# Shaping a minibinder around a tryptophan on a DUF1799 protein

A tryptophan stands out from one helix of the target, a DUF1799 domain-containing protein from Halodesulfovibrio. The site around it mixes leucines and other nonpolar residues with glutamines, a histidine and an arginine. A 72-residue minibinder lays two helices across this surface.

Target sequence: MLDAPRLLPQCFDAWTLWLEVQTQWRVSFGVRTGLDMAAVKAVAELLDIELTPPTYRILRGLELHVLQNVKPDKDTA

Starting binder sequence: SEEEIEEALRRAEAQRSALLAVARKLRDHPDESIPKSATREEIRMLMQIAAYVKARIRNLRRALREVRRRNQ

Here is the predicted structure of the unmutated complex.
């Protein structure tokens, strides 16, 4: 059964990029400090995804969300 | 397996929650240094992605029910 609207190409690209880079964190003293943007740029080029201003801002918003909610504790999962 | 579907479901639910939280923050606390039209576009994109993830959640829930039924 067909559900949900089709994802516009730019939305699909942004989401794909996020899924591919969300493991590429800079870490200092055991704490994530932000996404490795050099890695993000490299992955975008490999996938032929244009890193447009809206795409970049979506990644930064998701980055901030993760930084605010990250405690690496697997005991409750 | 059942465990794999359950983990995928938890991830998808967290992904949707994150997308909605980011969209809500932009709505409630917009960056005044960015044009309002750019902020609206970003929220629109986040909501489209969230809807896509919601459909995936629905499919995962259906798959989980099917696996549980076969294991009975």
């Amino acid at each position: 059964m067909l559900d949900a609207p089709r994802l516009l190409p730019q939305c699909f690209d942004a989401w794909t990029l996020w899924l591919e880079v969300q493991t590429q964190w800079r870490v200092s003293f055991g704490v994530r400090t932000g996404l490795d943007m050099a890695a993000v740029k490299a992955v975008a080029e490999l996938l032929d995804i244009e890193l447009t201003p809206p795409t970049y801002r979506i990644l930064r918003g998701l980055e901030l969300h993760v930084l605010q909610n990250v405690k690496p504790d697997k005991d409750t999962a | 397996s059942e465990e794999e579907i359950e983990e995928a479901l938890r991830r998808a639910e967290a992904q949707r929650s994150a997308l909605l939280a980011v969209a809500r923050k932009l709505r409630d606390h917009p960056d005044e240094s960015i044009p309002k039209s750019a902020t609206r576009e970003e929220i629109r994109m986040l909501m489209q992605i969230a809807a896509y993830v919601k459909a995936r959640i629905r499919n995962l829930r259906r798959a989980l029910r099917e696996v549980r039924r076969r294991n009975q």

Every structure and every conclusion about binding here comes from computational prediction, not measurement. Each mutant is built from, and compared with, the best design so far, called the incumbent.

## E to D at position 42

Binder E42, in the second helix, forms a salt bridge with target R57 and rests against R57 and I58. If we swap in D, does the binder hold on any differently?

Yes, it is predicted to hold on better, and this mutant becomes the incumbent. D42 keeps the salt bridge and packing with R57 but leaves I58. The shorter side chain may secure the same charge pair with less flexibility to give up.

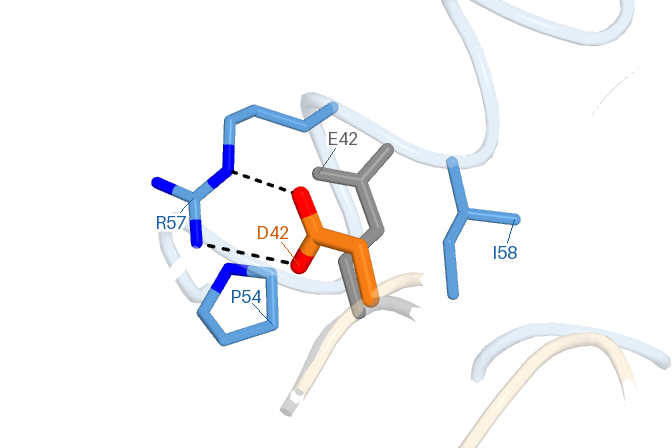
E to D at position 42 beside target P54, R57 and I58, with the old side chain gray, the new one orange and target residues blue. In every panel, a dashed line is a polar contact in that particular model; the text goes by what most predictions agree on, which may be fewer bonds.

## K to D at position 25, A to G at 38, I to V at 49

Binder K25 hydrogen-bonds to target Q68, A38 grazes target R57, and I49 lies against target C11 and W15. Do these substitutions make a better binder?

No, a far worse one by prediction, so the incumbent stays. D25 has no stable partner, V49 keeps W15 but loses C11, and G38 still only brushes R57. Both lost contacts could matter, as could glycine's tendency to loosen a helix.

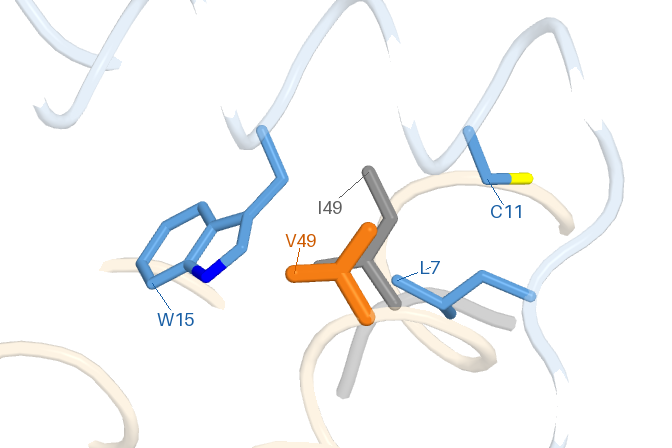
I to V at position 49, with target L7, C11 and W15.

## L to F at position 19, L to F at 26, A to V at 55

In the binder's first helix, L19 touches target W15 and L26 has no regular contact; in the second, A55 meets target P5. Does this trio favor binding or disfavor it?

Neither, the prediction suggests, and it is not kept. F19 spans target W15, W18 and L62, F26 reaches R57 and G61, and binder Q15 gains hydrogen bonds to target W18 and Q22. However, V55 leaves P5 and binder A18 stops packing against target H65, so gains and losses may cancel.

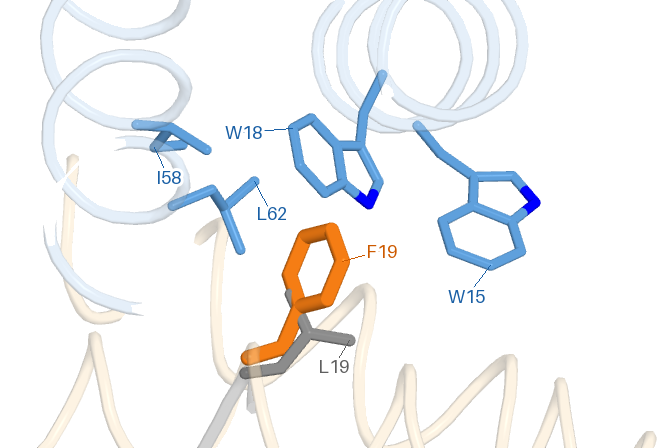
L to F at position 19, with target W15, W18, I58 and L62.

## A to G at position 18, M to F at 45, Y to F at 52

Binder A18 rests on target H65, M45 sits among target Q10, C11, P54 and I58, and Y52 covers target A4, P5, L7 and W15. Does binding get better or worse with this mutant?

Much worse, most likely, and the incumbent stands. G18 hardly reaches H65, F45 loses P54, and F52 retains only L7. Packing thins in three places at once, so no single substitution can be blamed.

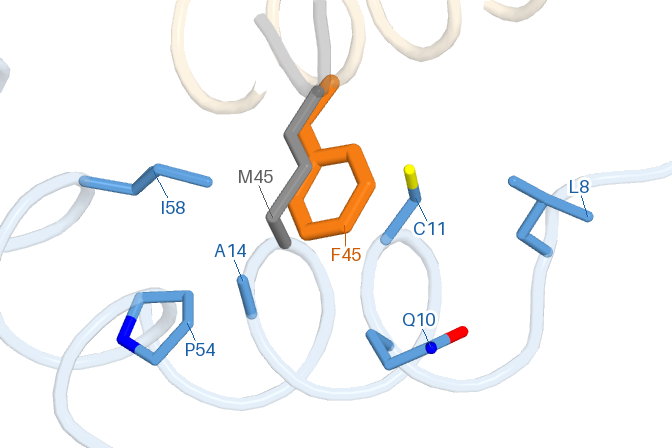
M to F at position 45, with target Q10, C11, P54 and I58.

## K to R at position 25, Q to N at 48, Y to H at 52

Binder K25 bonds to target Q68, Q48 leans on target C11, and Y52 spans target A4, P5, L7 and W15. Do these substitutions do anything to binding?

Not really; they are computed to be neutral and are left behind. R25 trades Q68 for a bond to the target's G61 backbone and contact with L64. N48 bonds to the backbone of target R6 and L8 while touching L7 and C11, and binder A51 picks up target P5. These additions may offset the smaller footprint of H52, which keeps only L7.

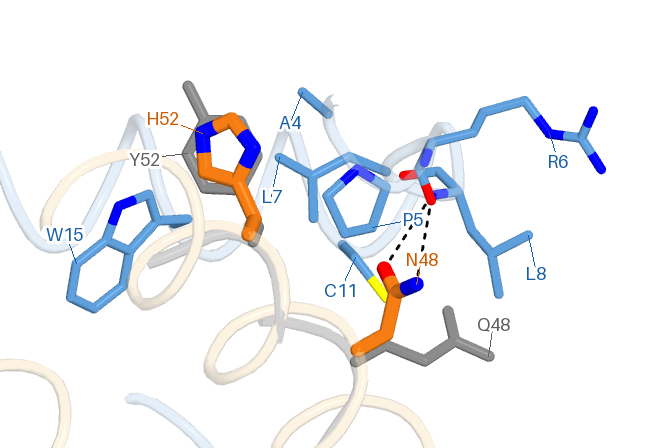
Q to N at position 48 and Y to H at 52, with target R6, L7, L8, C11 and W15.

## Q to W at position 15, R to L at 44, Q to W at 48

Binder Q15 lies against target W15, R44 skims target L8, and Q48 touches target C11. With these swapped in, does the binder's grip change?

Yes, it is predicted to lose hold badly, and the mutant is discarded. The complex cannot be modelled with confidence, so there are no new contacts to read. Two added tryptophans might crowd the interface, but that is conjecture.

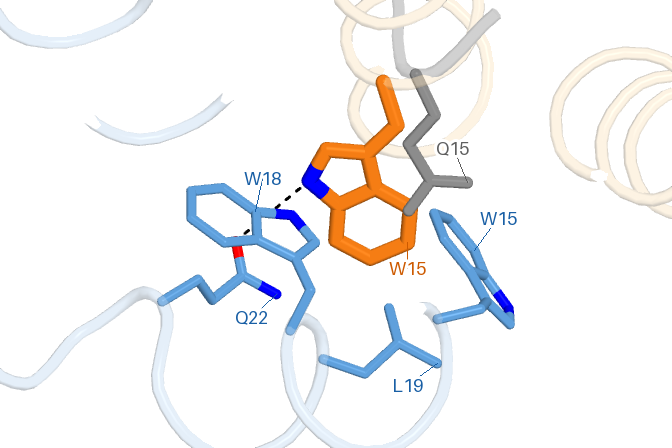
Q to W at position 15, with target W15, W18, L19 and Q22.

## L to F at position 19, S to A at 37, Q to M at 48

Binder L19 touches target W15, S37 has no lasting contact, and Q48 meets target C11. Does this combination improve the binder?

Yes, in the prediction it does, and it becomes the incumbent. F19 again spans target W15, W18 and L62, and binder Q15 again bonds to target W18 and Q22. M48 adds target L8 to C11, while A37 makes no regular contact. Broader nonpolar packing is a plausible reason, and alanine may steady the helix, but the credit belongs to the set.

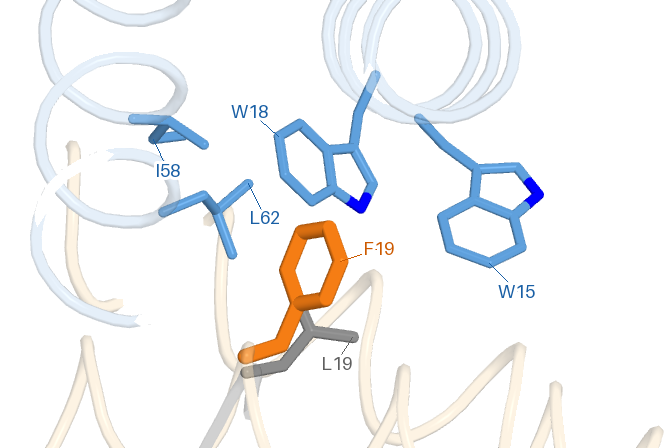
L to F at position 19, among target W15, W18, I58 and L62.

## R to F at position 11, Q to N at 15, L to F at 26

Binder R11 just brushes target Q22, Q15 rests on target W15 and bonds to W18 and Q22, and L26 has no settled partner. Is binding favored or disfavored by these substitutions?

Disfavored, according to the model, so the incumbent remains. F11 lies against target L19 and Q22, and F26 against R57 and G61, while N15 loses the Q22 bond. The added aromatic contacts apparently do not pay for what is given up.

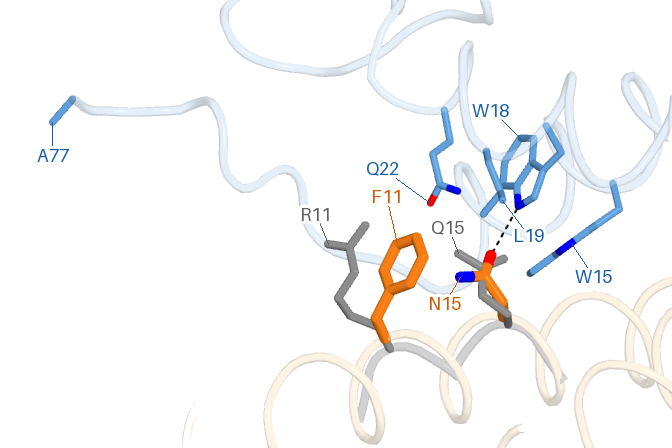
Q to N at position 15 and R to F at 11, with target W15, W18, L19 and Q22.

## Q to N at position 15

Binder Q15 touches target W15 and bonds to W18 and Q22. Does binding get worse or better when this is the only residue changed?

Most likely neither, and Q15 stays. The shorter amide keeps its W15 contact and W18 bond, losing only Q22. That bond therefore seems dispensable, which shifts suspicion for the previous decline to F11, F26 or the combination.

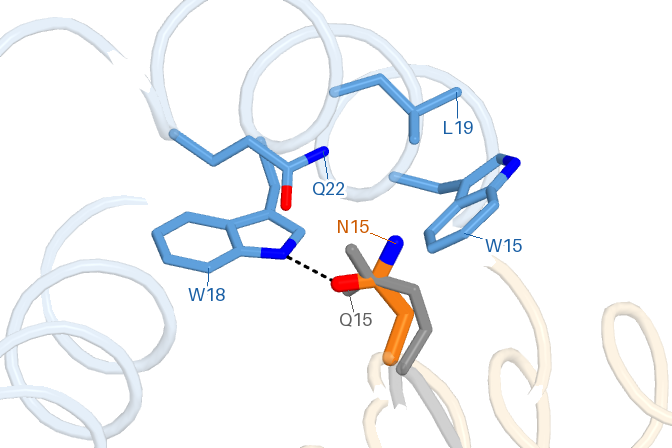
Q to N at position 15, with target W15, W18, L19 and Q22.

## Q to N at position 15, A to E at 51, A to V at 55

Binder Q15 engages target W15, W18 and Q22, while A51 and A55 have no stable contacts in this incumbent. Does changing all three affect binding at all?

Not really; the predicted effect is neutral and nothing carries forward. N15 again keeps W15 and W18. Neither E51 nor V55 engages the target, which probably explains why they are tolerated.

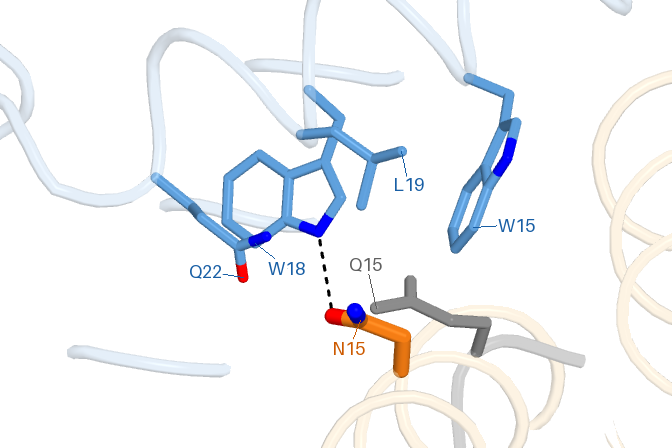
Q to N at position 15, near target W15, W18, L19 and Q22.

## R to G at position 56

Binder R56, in the second helix, makes no consistent contact with the target. If we swap in G, does the binder hold on differently?

Not really; the modelled hold is as before, and R56 is retained. G56 finds no partner either, and any cost to the helix seems too small to show.

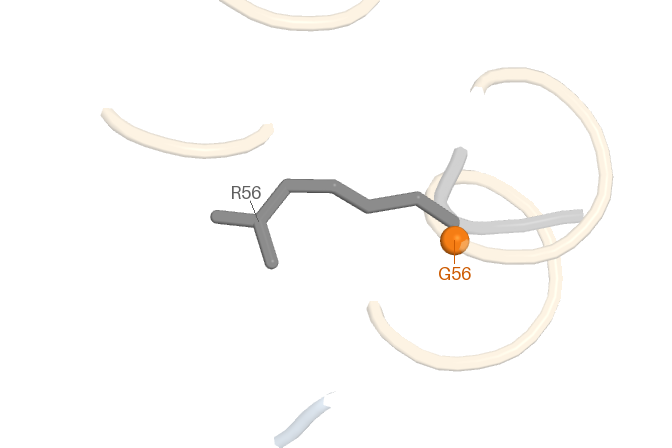
R to G at position 56, with no target residue near enough to draw.

## F to Y at position 19

Binder F19 nestles against target W15, W18 and L62. Does Y make a better binder?

No, a worse one is predicted, so F19 stays. Y19 touches the same residues, and binder R56 gains target W15. Yet binder V22, E41 and D42 lose their packing against target H65, P54 and R57, respectively. The added hydroxyl may sit poorly in this largely nonpolar patch and nudge the binder out of place.

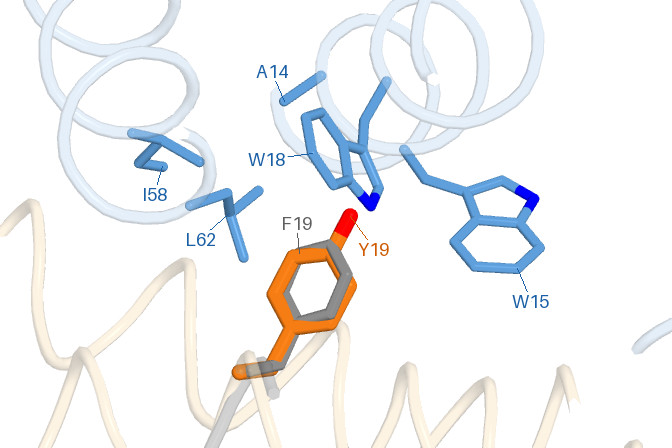
F to Y at position 19, with target A14, W15, W18, I58 and L62.

## E to V at position 7, F to W at 19, L to V at 46

Binder E7 has no regular contact, F19 meets target W15, W18 and L62, and L46 touches target I58. Does this mutant favor binding or disfavor it?

Neither, it seems from the model, and the incumbent holds. W19 adds I58, V46 keeps I58, and V7 stays unengaged. The packing losses seen with Y19 recur, but binder A21 gains target H65 and binder I34 gains target R57. The smaller valine may make room for the larger ring, though neither is tested alone.

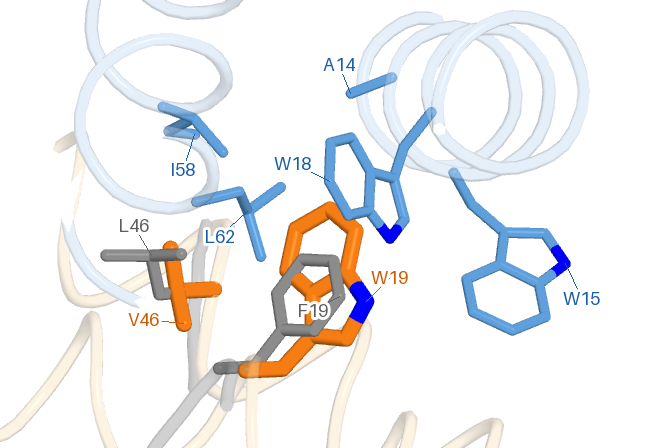
F to W at position 19 and L to V at 46, with target W15, W18, I58 and L62.

## A to S at position 18, K to I at 25, E to Q at 41

Binder A18 lightly touches target L62 and H65, K25 bonds to target Q68, and E41 rests on target P54. Do these substitutions leave binding better or worse?

Worse, most likely, and they are dropped. S18 remains marginal, I25 and Q41 lose their partners, and binder Q15 slips from target W15 to L19. Isoleucine cannot donate lysine's hydrogen bond, which may account for part of the decline.

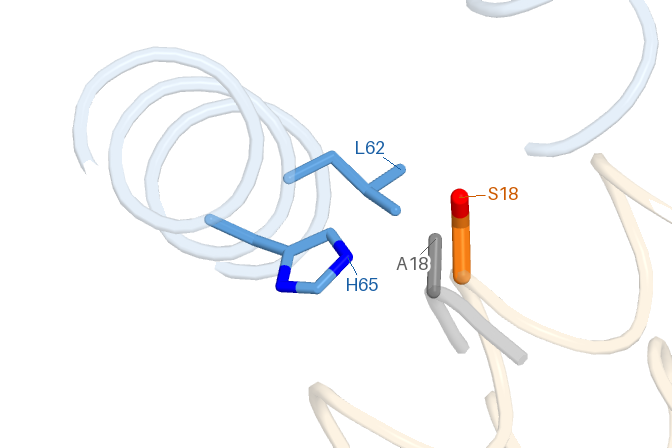
A to S at position 18, with target L62 and H65.

## E to R at position 32

Binder E32 lies in the loop between the helices, with no steady target partner. Does reversing its charge do anything to binding?

Not really; the prediction is neutral, and E32 stays. R32 also makes no stable contact, so the charge is probably too remote to matter.

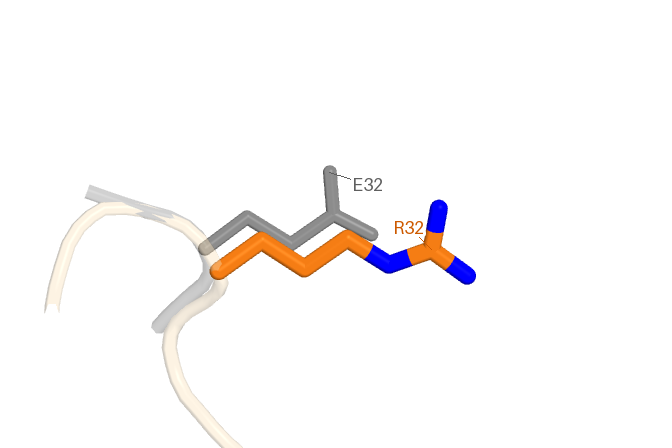
E to R at position 32, with no target residue close enough to show.

## E to H at position 7, Q to M at 15, A to L at 38

Binder E7 is unengaged, Q15 touches target W15 and bonds to W18 and Q22, and A38 grazes target R57. Does the hold change once these are swapped in?

Yes, it is predicted to weaken sharply, so the incumbent continues. No dependable arrangement of the complex emerges. Methionine lacks the amide that bonds to W18, and leucine might crowd R57, but neither explanation can be checked.

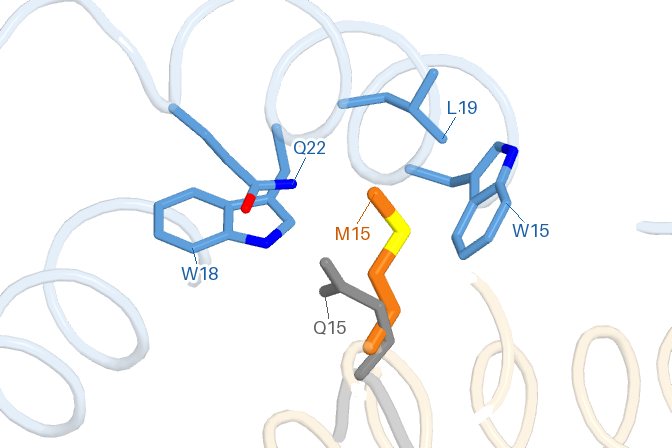
Q to M at position 15, with target W15, W18, L19 and Q22.

## I to V at position 34

Binder I34, in the loop, makes only glancing contact with target R57. Does V improve the binder?

No, it is no different in the prediction, and I34 is kept. V34 settles against R57, but this peripheral contact appears to add little.

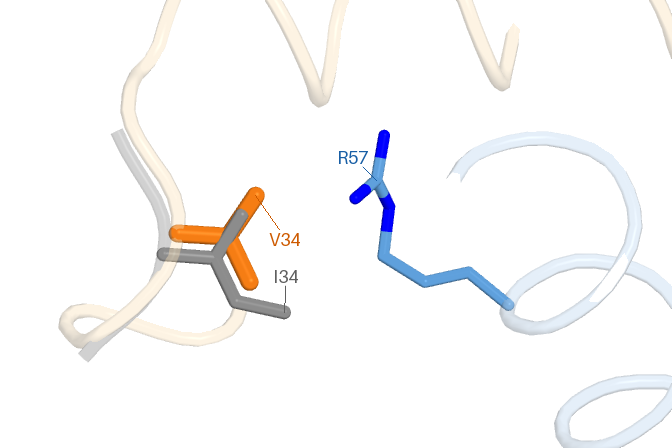
I to V at position 34, beside target R57.

## M to Y at position 45

Binder M45 fits among target Q10, C11, P54 and I58. Does Y favor binding or disfavor it?

It strongly disfavors predicted binding and is rejected. Y45 keeps those neighbors and even adds hydrogen bonds to target T55 and the Q10 backbone. Elsewhere, binder Q15 loses its bond to target Q22 and binder E41 leaves target P54. These changes alone hardly explain so large a drop. A rigid ring may fit less well than flexible methionine, consistent with the poor showing of the mutant carrying F45.

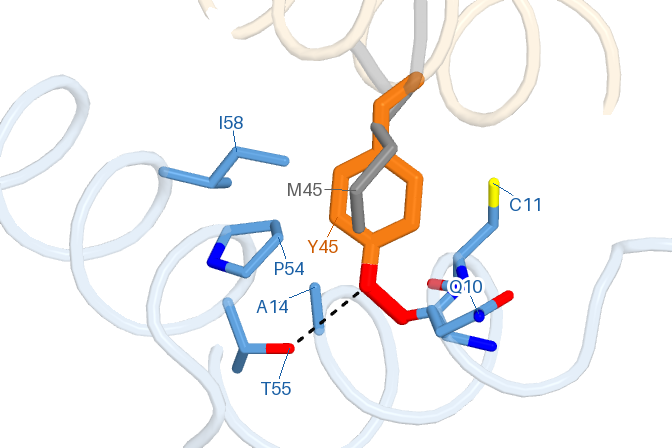
M to Y at position 45, with target Q10, C11, P54, T55 and I58.

## The best design

The last incumbent carries L to F at position 19, S to A at 37, E to D at 42 and Q to M at 48. It is predicted to bind better than the start, with a confidently modelled interface.

Final binder sequence: SEEEIEEALRRAEAQRSAFLAVARKLRDHPDESIPKAATREDIRMLMMIAAYVKARIRNLRRALREVRRRNQ

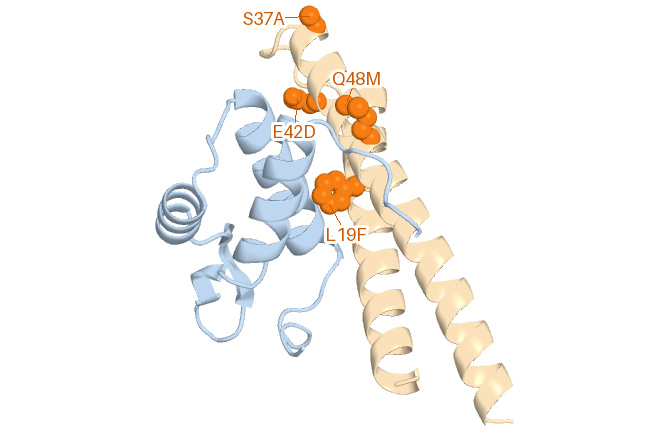
The final complex, with the target pale blue, the binder pale orange and side chains that differ from the start as orange spheres.

## What this target wants

The predictions favor surrounding target W15 with nonpolar and aromatic side chains, here binder F19, I49, Y52 and V53. Phenylalanine suits position 19, where it also reaches target W18 and L62; tryptophan is tolerated alongside other changes. Flexible methionines at binder positions 45 and 48 cover the stretch from target L8 to C11, with M45 extending to P54 and I58. Binder L46 adds to the packing on target I58, and V22 covers target G61, L62 and H65.

Around this core, the predictions favor aspartate at binder position 42 to pair with target R57, an amide at 15 to bond with target W18, and a long basic side chain at 25. The preferences at 15 and 25 are less certain, because the poorer replacements come with other substitutions. Binder positions 32, 34 and 56 accept the changes tried with little computed effect.

The clearest things to avoid are tyrosines at binder positions 19 and 45, each predicted to harm binding on its own. Large nonpolar residues at 15 also warrant caution. Extra contacts do not guarantee better predicted binding, and fit seems to count for more than bulk.